Biochemist: The target is 2-amino-4-hydroxy-6-hydroxymethyldihydropteridine pyrophosphokinase, a folate-pathway enzyme, here from Gammaproteobacteria. Target sequence: MGRAWISIGSNIDAEANVRSALDALHARYAPLALSPIYRSSAVGFEGEDFLNLVVAFDTTEEPLLLHDRLHAIESAHGRQRGGAKFAPRPLDLDLLLYDDRVLSAEGLELPRAEILHYAFVLRPLAELDPDLRHPLTGETMAALWSAFDSGEQRLWPSGMEWHPPVRR
The template to begin with is a 78-residue helical minibinder. Starting binder sequence: DDDDEDDEKMLRFLEFKKKRFERMIKSMLKRIKALLEKRERGEFSEKDEKALPRMEKSLRRVIERYQEFLEDFREFLR

This is the structural model for those sequences.
């Protein structure tokens, strides 16, 4: 049994895709702990804002299996073009942390580099688990967020809510 | 046409991800530079000695991810 933290993001039909991703994660890994759902924007970019949040859950799946399953969820939301040679996905599901593991294999890197460089990852993560320590820096997520220079990274609450699907 | 709208949304998504990659790489380079300056000043701790090679390795992997992303982006534009 290990605990995983996942970054979820989308800016293409973002509410629908985020809700679908949460439903899929809930079906397999309930109960889920969620951060607030944020909007984020790129400076100078005209288009839909990103929706971003962090989700945590306990699992018996090892990090590589979990990574593969997250990839499968992303692919289920992917668009096919000209046969599937390239299928960019409107949904990002990134494994950020798995307990205190340090791992690099088969496209998976733990702790994920984005934690230290993106406000839309670090802020929700720090709100969800402020006392959690980064495996490499040794600092708590709260301390990392307090020292974080957001620069031009804008982030604000979305107002979006998700509730687990109602059981029968 | 629905395919044209989907392509436009996907292009905007890809351009946004490109900017995010570029910002992350710039941020990682800035942190590595700061550690190298600490070493030059004689302020390099045992923690810093362990951190620098990890950060360099992580940067290499992020650059590899960026290069793969750019190839996918080029294919989309084809």
């Amino acid at each position: 049994m290990g605990r995983a933290w996942i970054s979820i993001g989308s800016n293409i039909d973002a509410e629908a895709n985020v809700r679908s991703a949460l439903d899929a994660l809930h079906a397999r890994y309930a109960p889920l702990a969620l951060s607030p759902i944020y909007r984020s924007s790129a400076v100078g970019f005209e288009g839909e804002d990103f929706l971003n949040l962090v989700v945590a859950f306990d699992t018996t799946e090892e990090p590589l299996l979990l990574h593969d399953r997250l990839h499968a969820i992303e692919s289920a939301h992917g668009r096919q073009r000209g046969g599937a040679k390239f299928a960019p996905r409107p949904l990002d599901l990134d494994l950020l942390l798995y307990d205190d593991r340090v791992l690099s294999a088969e496209g998976l890197e733990l702790p994920r580099a984005e934690i230290l460089h993106y406000a839309f990852v670090l802020r929700p993560l720090a709100e969800l688990d402020p006392d959690l320590r980064h495996p490499l820096t040794g600092e708590t997520m709260a301390a990392l967020w307090s020292a974080f220079d957001s620069g031009e990274q804008r982030l604000w609450p979305s107002g979006m809510e998700w509730h687990p699907p109602v059981r029968r | 046409d629905d395919d044209d709208e989907d392509d436009e949304k996907m292009l905007r998504f890809l351009e946004f991800k490109k900017k995010r990659f570029e910002r992350m790489i710039k941020s990682m380079l800035k942190r590595i530079k700061a550690l190298l300056e600490k070493r030059e000043r004689g302020e390099f701790s045992e923690k810093d000695e362990k951190a620098l090679p990890r950060m360099e390795k992580s940067l290499r992997r992020v650059i590899e991810r960026y290069q793969e992303f750019l190839e996918d982006f080029r294919e989309f534009l084809r």
Where does it sit?

Structural biologist: Binder helix 1 does most of the work. Its early turns lie by target Asn11, Ile12, Phe50 and Pro88, and its later turns reach Tyr118, His117 and Glu114. Helix 2 adds polar contacts to Ser104, Glu109 and Glu114, and touches Phe86, Pro88 and Leu136. Every structure here, and every gain, loss or flat result, is a computational estimate, not a measurement.

Biochemist: Take the mutant Phe13Tyr/Phe16Ala. Both residues are on helix 1: Phe13 packs against target Asn11, Ile12, Phe50, Arg89 and Pro90, while Phe16 packs against Ser41, Ala42, Phe45 and Phe50. What happens when one ring gains a hydroxyl and the other is cut to a methyl?

Structural biologist: The pair is predicted to be advantageous, and it becomes the template. Tyr13 keeps Asn11, Ile12 and Pro90 and gains a hydrogen bond to target Asp92. Ala16 touches only Phe50. Tyrosine probably suits this spot because it is both aromatic and polar, beside a greasy patch and an acid. The two mutations came together, so neither can claim the gain.

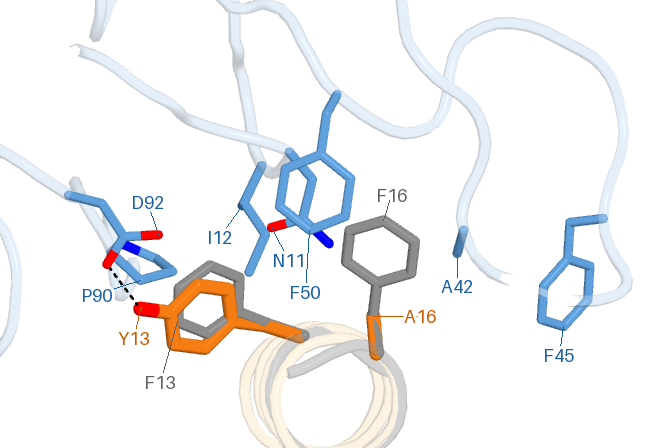
Close-up of Phe13Tyr/Phe16Ala, with the old side chains in gray, the new ones in orange and target residues including Asn11, Ile12, Phe50 and Asp92 in blue. Throughout, dashed lines are the polar contacts of just the one model drawn; the discussion ignores those that don't recur across predictions.

Biochemist: Next, Phe21Ala/Arg54Ile. Phe21 only grazes target Tyr118, and Arg54, on helix 2, lies against Leu136. Does a greasier residue 54 help?

Structural biologist: This mutant is predicted to be severely damaging, so the template stays. Ile54 actually touches both Leu136 and Thr137, and Ala21 still grazes Tyr118. The losses are elsewhere: Arg20 leaves Tyr118, Met24 leaves Ala113, and Ser27 drops its hydrogen bond to His117. Perhaps losing the bulk of Phe21 unsettles helix 1, but the contacts do not prove it, and Arg54Ile could share the blame.

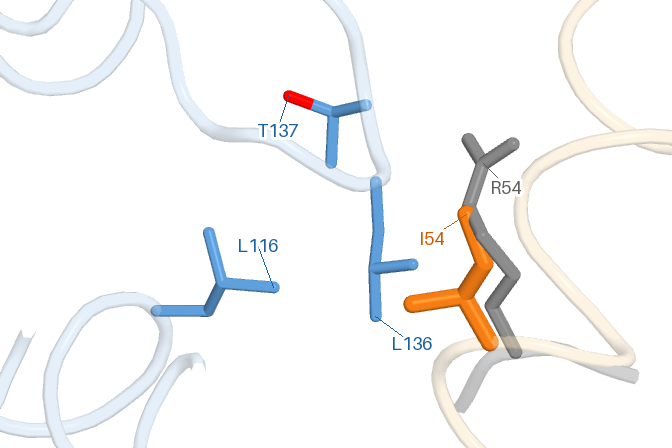
Close-up of Arg54Ile, with the old binder laid onto the new pose and target residues Leu116, Leu136 and Thr137 drawn.

Biochemist: Now Arg20Met/Met24Gln, in the middle of helix 1. Arg20 hydrogen-bonds to target Ser40 and packs on Phe50, Tyr118 and Phe120. Met24 packs on Ala113, Glu114, His117 and Tyr118. The swap trades a charge for grease at one site and grease for polarity at the other.

Structural biologist: By the score it is far inferior to the template, which is kept. The model no longer settles on a trustworthy bound arrangement, so there are no new contacts to read. A likely reason is that methionine cannot replace arginine's charged, hydrogen-bonding group, though Met24Gln may contribute too.

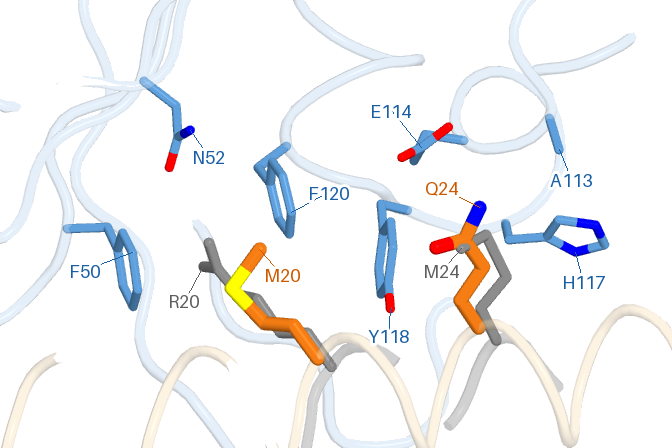
Close-up of Arg20Met/Met24Gln, with target residues including Phe50, Asn52, His117 and Tyr118 drawn.

Biochemist: What about Asp6Asn/Tyr13Gln? Asp6 has no lasting contact with the target. Tyr13 packs on Asn11, Ile12 and Pro90 and hydrogen-bonds to Asp92.

Structural biologist: Predicted to be heavily damaging, and not carried forward. The whole binder shifts. Gln13 still packs on Ile12 and hydrogen-bonds to the backbone of Asn11, but the link to Asp92 is gone. Lys9 leaves Ile12, and Arg20 loses Tyr118, while Met24, Lys57 and Arg61 pick up new contacts. Glutamine is polar but has no aromatic ring, which may be what this site misses. Asp6Asn looks the less likely culprit, but it was not tested alone.

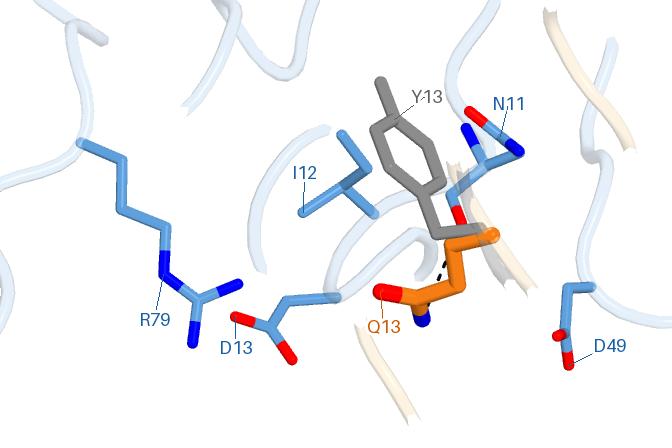
Close-up of Tyr13Gln, with the old binder laid onto the new pose and target residues including Asn11, Ile12 and Asp13 drawn.

Biochemist: Consider Lys9Arg/Arg12Phe. Lys9 packs on target Ile12, and Arg12 just brushes Asn11. Phe12 would put a ring near Phe45.

Structural biologist: Neutral overall, so the template is unchanged. Arg9 forms a salt bridge with target Asp13, and Phe12 does pack on Phe45. Position 9 keeps its positive charge, which fits the mild result. The new aromatic contact brings no visible benefit, and the model does not say why.

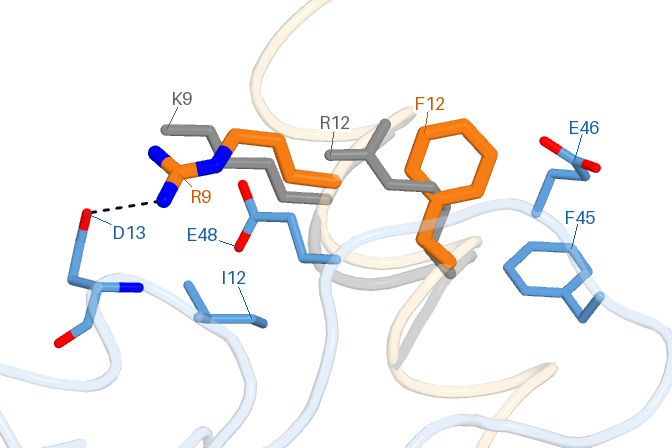
Close-up of Lys9Arg/Arg12Phe, with target residues including Ile12, Asp13 and Phe45 drawn.

Biochemist: Position 12 again, now as Arg12Asn/Arg23Leu. Arg12 still only brushes Asn11, and Arg23 packs on Gln153. Two positive charges disappear from helix 1.

Structural biologist: The mutant is superior by the score, and it replaces the template. Asn12 packs on Gly47 and its side chain hydrogen-bonds to the backbone of Glu48. Leu23 keeps Gln153 and adds Tyr118. The cost is the salt bridge between Arg61 and Glu109. A plausible reading is that a small polar residue suits the loop and a greasy one suits Tyr118, but the gain belongs to the pair.

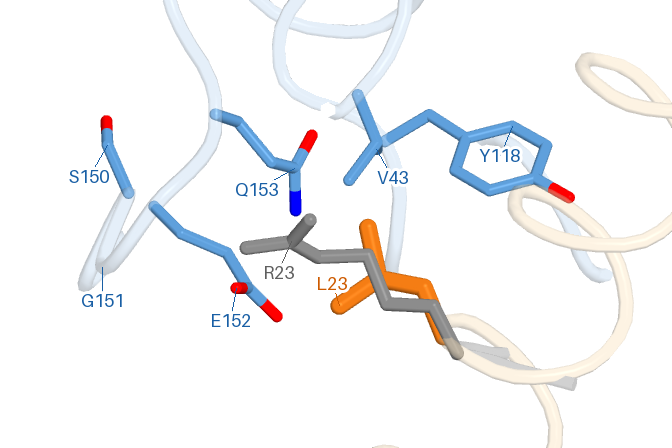
Close-up of Arg23Leu, with target residues including Val43, Tyr118 and Gln153 drawn.

Biochemist: Then Ser27Trp/Arg54Tyr. Ser27 packs on and hydrogen-bonds to His117, and Arg54 packs on Leu136. Can two large aromatics find more surface?

Structural biologist: Tyr54 does, but the mutant is predicted to be strongly damaging and is dropped. Tyr54 packs on Pro111 and Leu136 and hydrogen-bonds to the Pro111 backbone. Trp27, by contrast, only skims His117, Ser150 and Gln153. Arg31 picks up a hydrogen bond to His117, yet Asn12 loses the Glu48 backbone, Arg20 loses Tyr118 and Met24 loses Ala113. Tryptophan is probably too big for a place that held serine, though Arg54Tyr is not cleared.

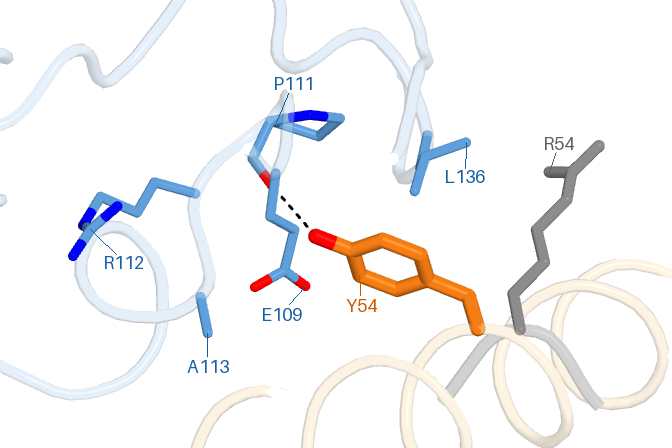
Close-up of Arg54Tyr, with target residues including Glu109, Pro111 and Leu136 drawn.

Biochemist: Back to the middle of the helix with Arg20Gly/Arg31Met. Arg20 now hydrogen-bonds to both Ser40 and Asn52 and packs on Phe50, Tyr118 and Phe120. Arg31 packs on His117.

Structural biologist: Far inferior by the score, so the template holds. Once more the model offers no reliable pose. Glycine has no side chain to replace any of Arg20's contacts, and it also tends to loosen helices. That makes Arg20Gly the chief suspect, without excluding Arg31Met.

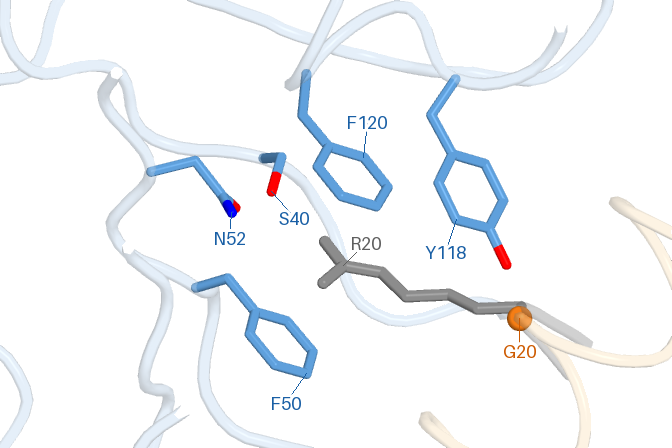
Close-up of Arg20Gly, with the mutant laid onto the earlier design's pose and target residues including Ser40, Phe50, Asn52 and Tyr118 drawn.

Biochemist: How about Met24Leu/Arg31Asp? Met24 packs on Ala113, Glu114, His117 and Tyr118, and Arg31 on His117. One mutation is conservative, while the other reverses a charge.

Structural biologist: Predicted to be advantageous, and carried forward as the new template. Leu24 keeps Glu114, His117 and Tyr118. It gives up Ala113, which Met28 now covers. Asp31 only skims His117. Leucine probably works because it stays greasy at much the same size. Which mutation brings the gain is not resolved.

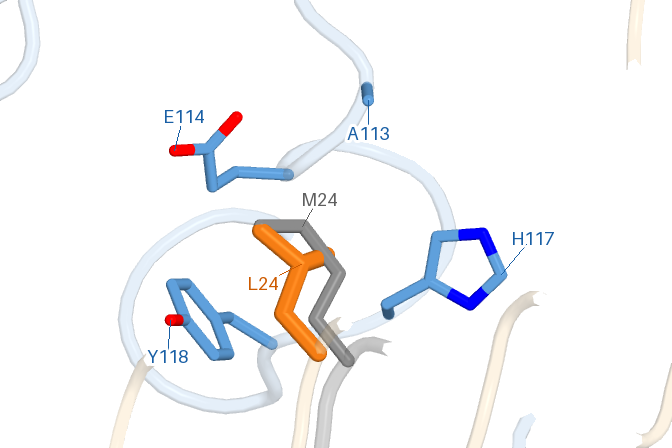
Close-up of Met24Leu, with target residues Ala113, Glu114, His117 and Tyr118 drawn.

Biochemist: Now Lys17Tyr/Asp31Asn. Lys17 holds a salt bridge to target Asp92, near Tyr13, and Asp31 hardly meets His117. Since tyrosine could also bond to Asp92, is the charge needed?

Structural biologist: The mutant is inferior by the score, plainly but not drastically, and the template stays. Tyr17 does hydrogen-bond to Asp92 and packs on Phe50. However, Tyr13 loses its own bond to Asp92, Met10 leaves Ile12 and Arg61 leaves Ser104. Lysine's positive charge probably answers Asp92 better than a neutral ring does. Asn31 touches His117 as faintly as Asp31 did.

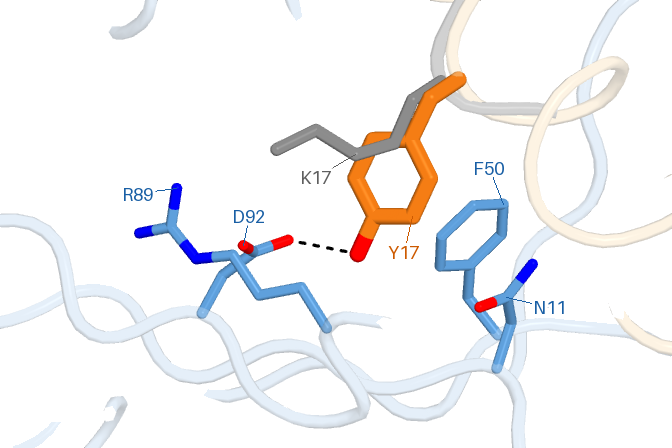
Close-up of Lys17Tyr, with target residues Asn11, Phe50, Arg89 and Asp92 drawn.

Biochemist: On helix 2, Lys47Arg/Arg61Ser. Lys47 barely reaches Thr137, while Arg61 packs on and hydrogen-bonds to Ser104.

Structural biologist: Predicted to be severely damaging, and rejected. Neither Arg47 nor Ser61 keeps a steady contact. Met10 also loses Ile12, and Asp72 and Phe76 both lose Phe86. Serine is too short to stand in for arginine, but whether that alone explains so large a drop is open.

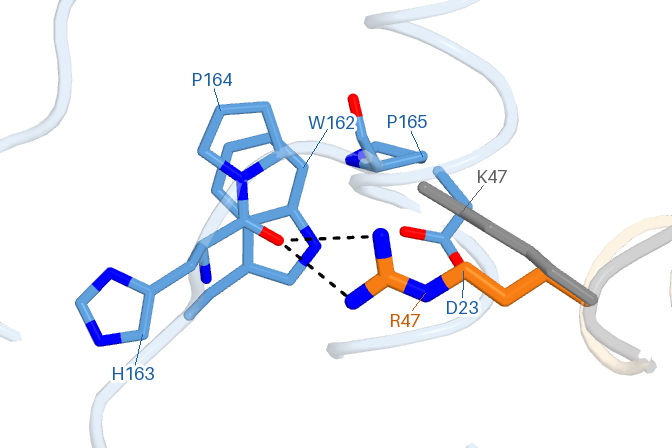
Close-up of Lys47Arg, with the old binder laid onto the new pose and target residues including Asp23, Trp162 and His163 drawn.

Biochemist: Arg61Ser then reappears with a different partner, Lys19Ser. Lys19 lies loosely along target Ala42 to Phe45.

Structural biologist: This time the pair is tolerated, with no real change, and the template remains. Ser19 hydrogen-bonds to the Val43 backbone. Ser61 merely grazes Glu109, and Tyr13 loses Arg89. So Arg61Ser is not ruinous in every setting, and a small polar residue seems enough at 19.

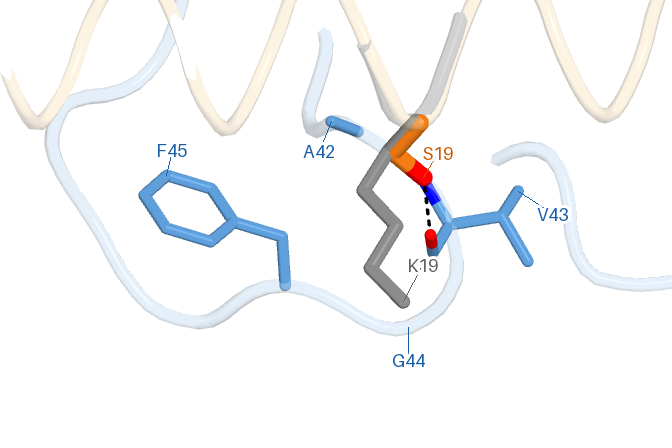
Close-up of Lys19Ser, with target residues Ala42, Val43, Gly44 and Phe45 drawn.

Biochemist: And Lys19Ser with Lys47Arg, from the same starting contacts?

Structural biologist: Also neutral, and not adopted. Ser19 makes the same bond to the Val43 backbone, and Arg47 hydrogen-bonds to the Thr137 backbone, while Asp72 leaves Phe86. Lys47Arg and Arg61Ser are therefore each tolerated beside Lys19Ser. The contacts do not explain why they fare so badly together.

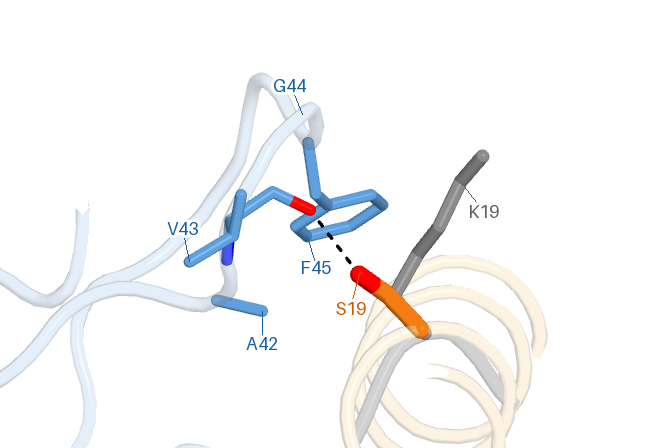
Close-up of Lys19Ser in the mutant with Lys47Arg, with target residues Ala42, Val43, Gly44 and Phe45 drawn.

Biochemist: Ser27Asn/Ser58Asp is gentler than tryptophan at 27. Ser27 packs on and hydrogen-bonds to His117, and Ser58 hydrogen-bonds to Glu109.

Structural biologist: Tolerated, with a score about level, so the template stands. Asn27 still packs on His117 without the hydrogen bond. Asp58 only grazes Glu109, as expected when two negative charges meet. Lys19 and Leu23 gain contacts around Val43 to Phe45, while Met10 loses Ile12 and Tyr13 loses Arg89.

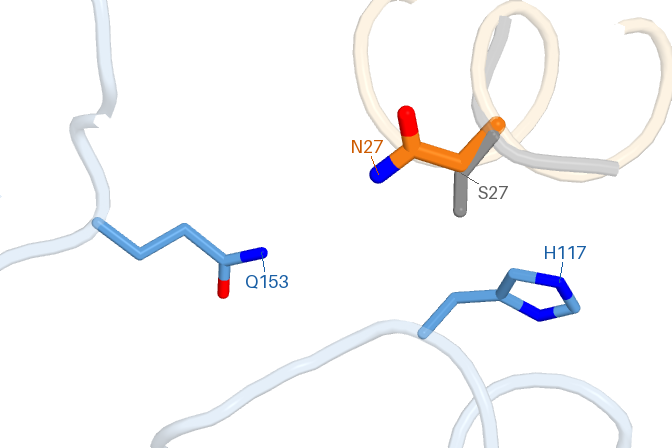
Close-up of Ser27Asn, with target residues His117 and Gln153 drawn.

Biochemist: Lys9Pro/Arg78Tyr puts a proline near the start of helix 1. Lys9 packs on Ile12 and pairs with target Asp13. Arg78, at the chain's end, touches nothing steadily.

Structural biologist: Again about equal, and the template is kept. Pro9 still packs on Ile12 but cannot pair with Asp13. Tyr78 finds no steady contact, and Asp72 and Phe76 leave Phe86. The salt bridge at 9 seems dispensable in the model.

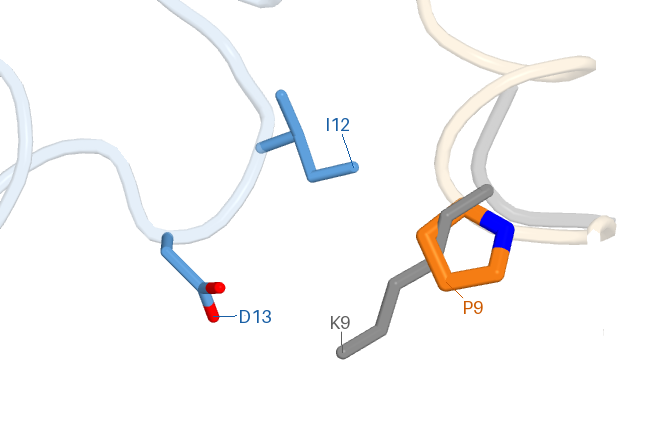
Close-up of Lys9Pro, with target residues Ile12 and Asp13 drawn.

Biochemist: Leu14Ala/Leu23Arg trims one leucine and returns 23 to its original arginine. Leu14 packs on Pro88, and Leu23 on Tyr118 and Gln153.

Structural biologist: Predicted to be strongly damaging, and discarded. Ala14 touches nothing steadily. Arg23 packs on Val43 and Gln153 but leaves Tyr118, and Phe76 loses Phe86. Alanine is probably too short to reach Pro88. Earlier templates carried Arg23 and still docked, which points towards Leu14Ala without proving it.

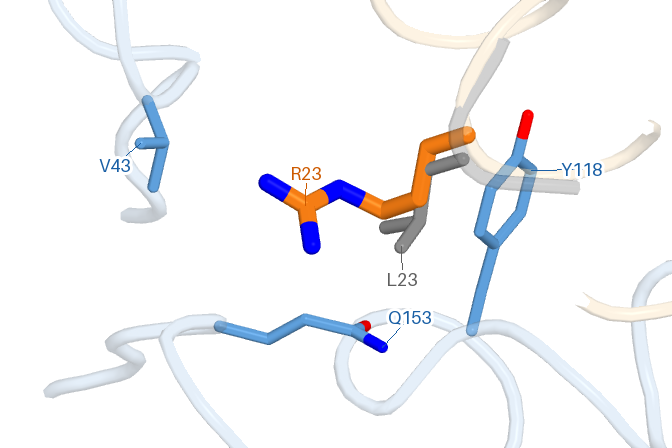
Close-up of Leu23Arg, with target residues Val43, Tyr118 and Gln153 drawn.

Biochemist: And Asp3Leu/Met28Ile? Asp3 skims Arg81 and Gly82, and Met28 packs on Ala113 and His117.

Structural biologist: Tolerated, with no meaningful change, so the template is retained. Leu3 makes no steady contact, and Ile28 keeps only His117. Lys19 gains Gly44 and Arg61 gains Glu109, whereas Ser58 loses Glu109 and Phe76 loses Phe86. Another greasy side chain at 28 probably suffices.

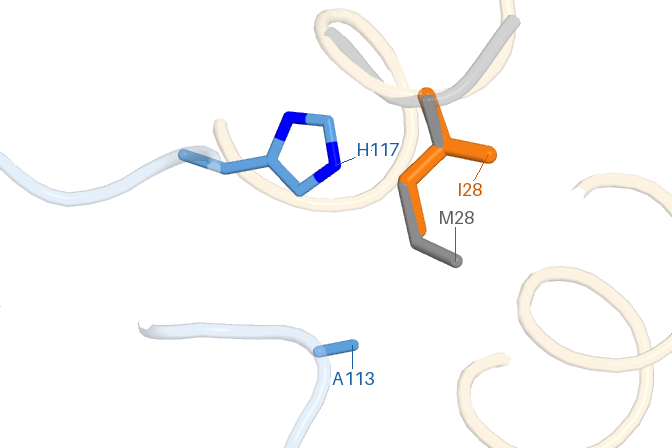
Close-up of Met28Ile, with target residues Ala113 and His117 drawn.

Biochemist: Which design stands at the end?

Structural biologist: The one with Phe13Tyr, Phe16Ala, Arg12Asn, Arg23Leu, Met24Leu and Arg31Asp, predicted to be far superior to the start. Best design sequence: DDDDEDDEKMLNYLEAKKKRFELLIKSMLKDIKALLEKRERGEFSEKDEKALPRMEKSLRRVIERYQEFLEDFREFLR

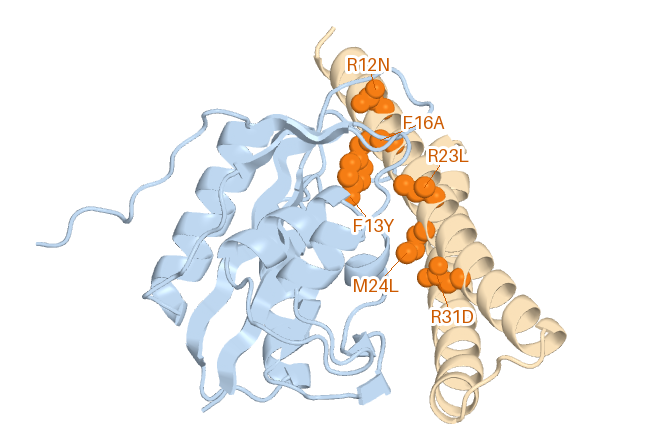
The whole final complex, with the target in pale blue, the binder in pale orange and the side chains that differ from the start as orange spheres.

Biochemist: So what does this target want from a binder?

Structural biologist: The predictions favor a helix 1 that matches the surface turn by turn. Position 13 favors tyrosine, aromatic and able to bond to Asp92, and position 17 a positive charge for the same acid. Leu14 should probably stay large enough to reach Pro88. Arg20 looks central: both replacements cost heavily, though each had a partner. Positions 23 and 24 favor leucine against Tyr118, and 27 favors something small near His117.

Biochemist: Where is there freedom, and what should be avoided?

Structural biologist: Positions 9, 19 and 28 accept the changes tried, and 12 takes asparagine or phenylalanine, with asparagine in the better-scoring pair. On helix 2, Arg61 and Lys47 can each change beside Lys19Ser, but not together in the pair tried. Arg54 is best left alone, since both mutants that altered it fell sharply, though never by that change alone. The predictions advise against removing Arg20, stripping the ring from 13, or crowding 27. They also show that a new contact does not guarantee a better score.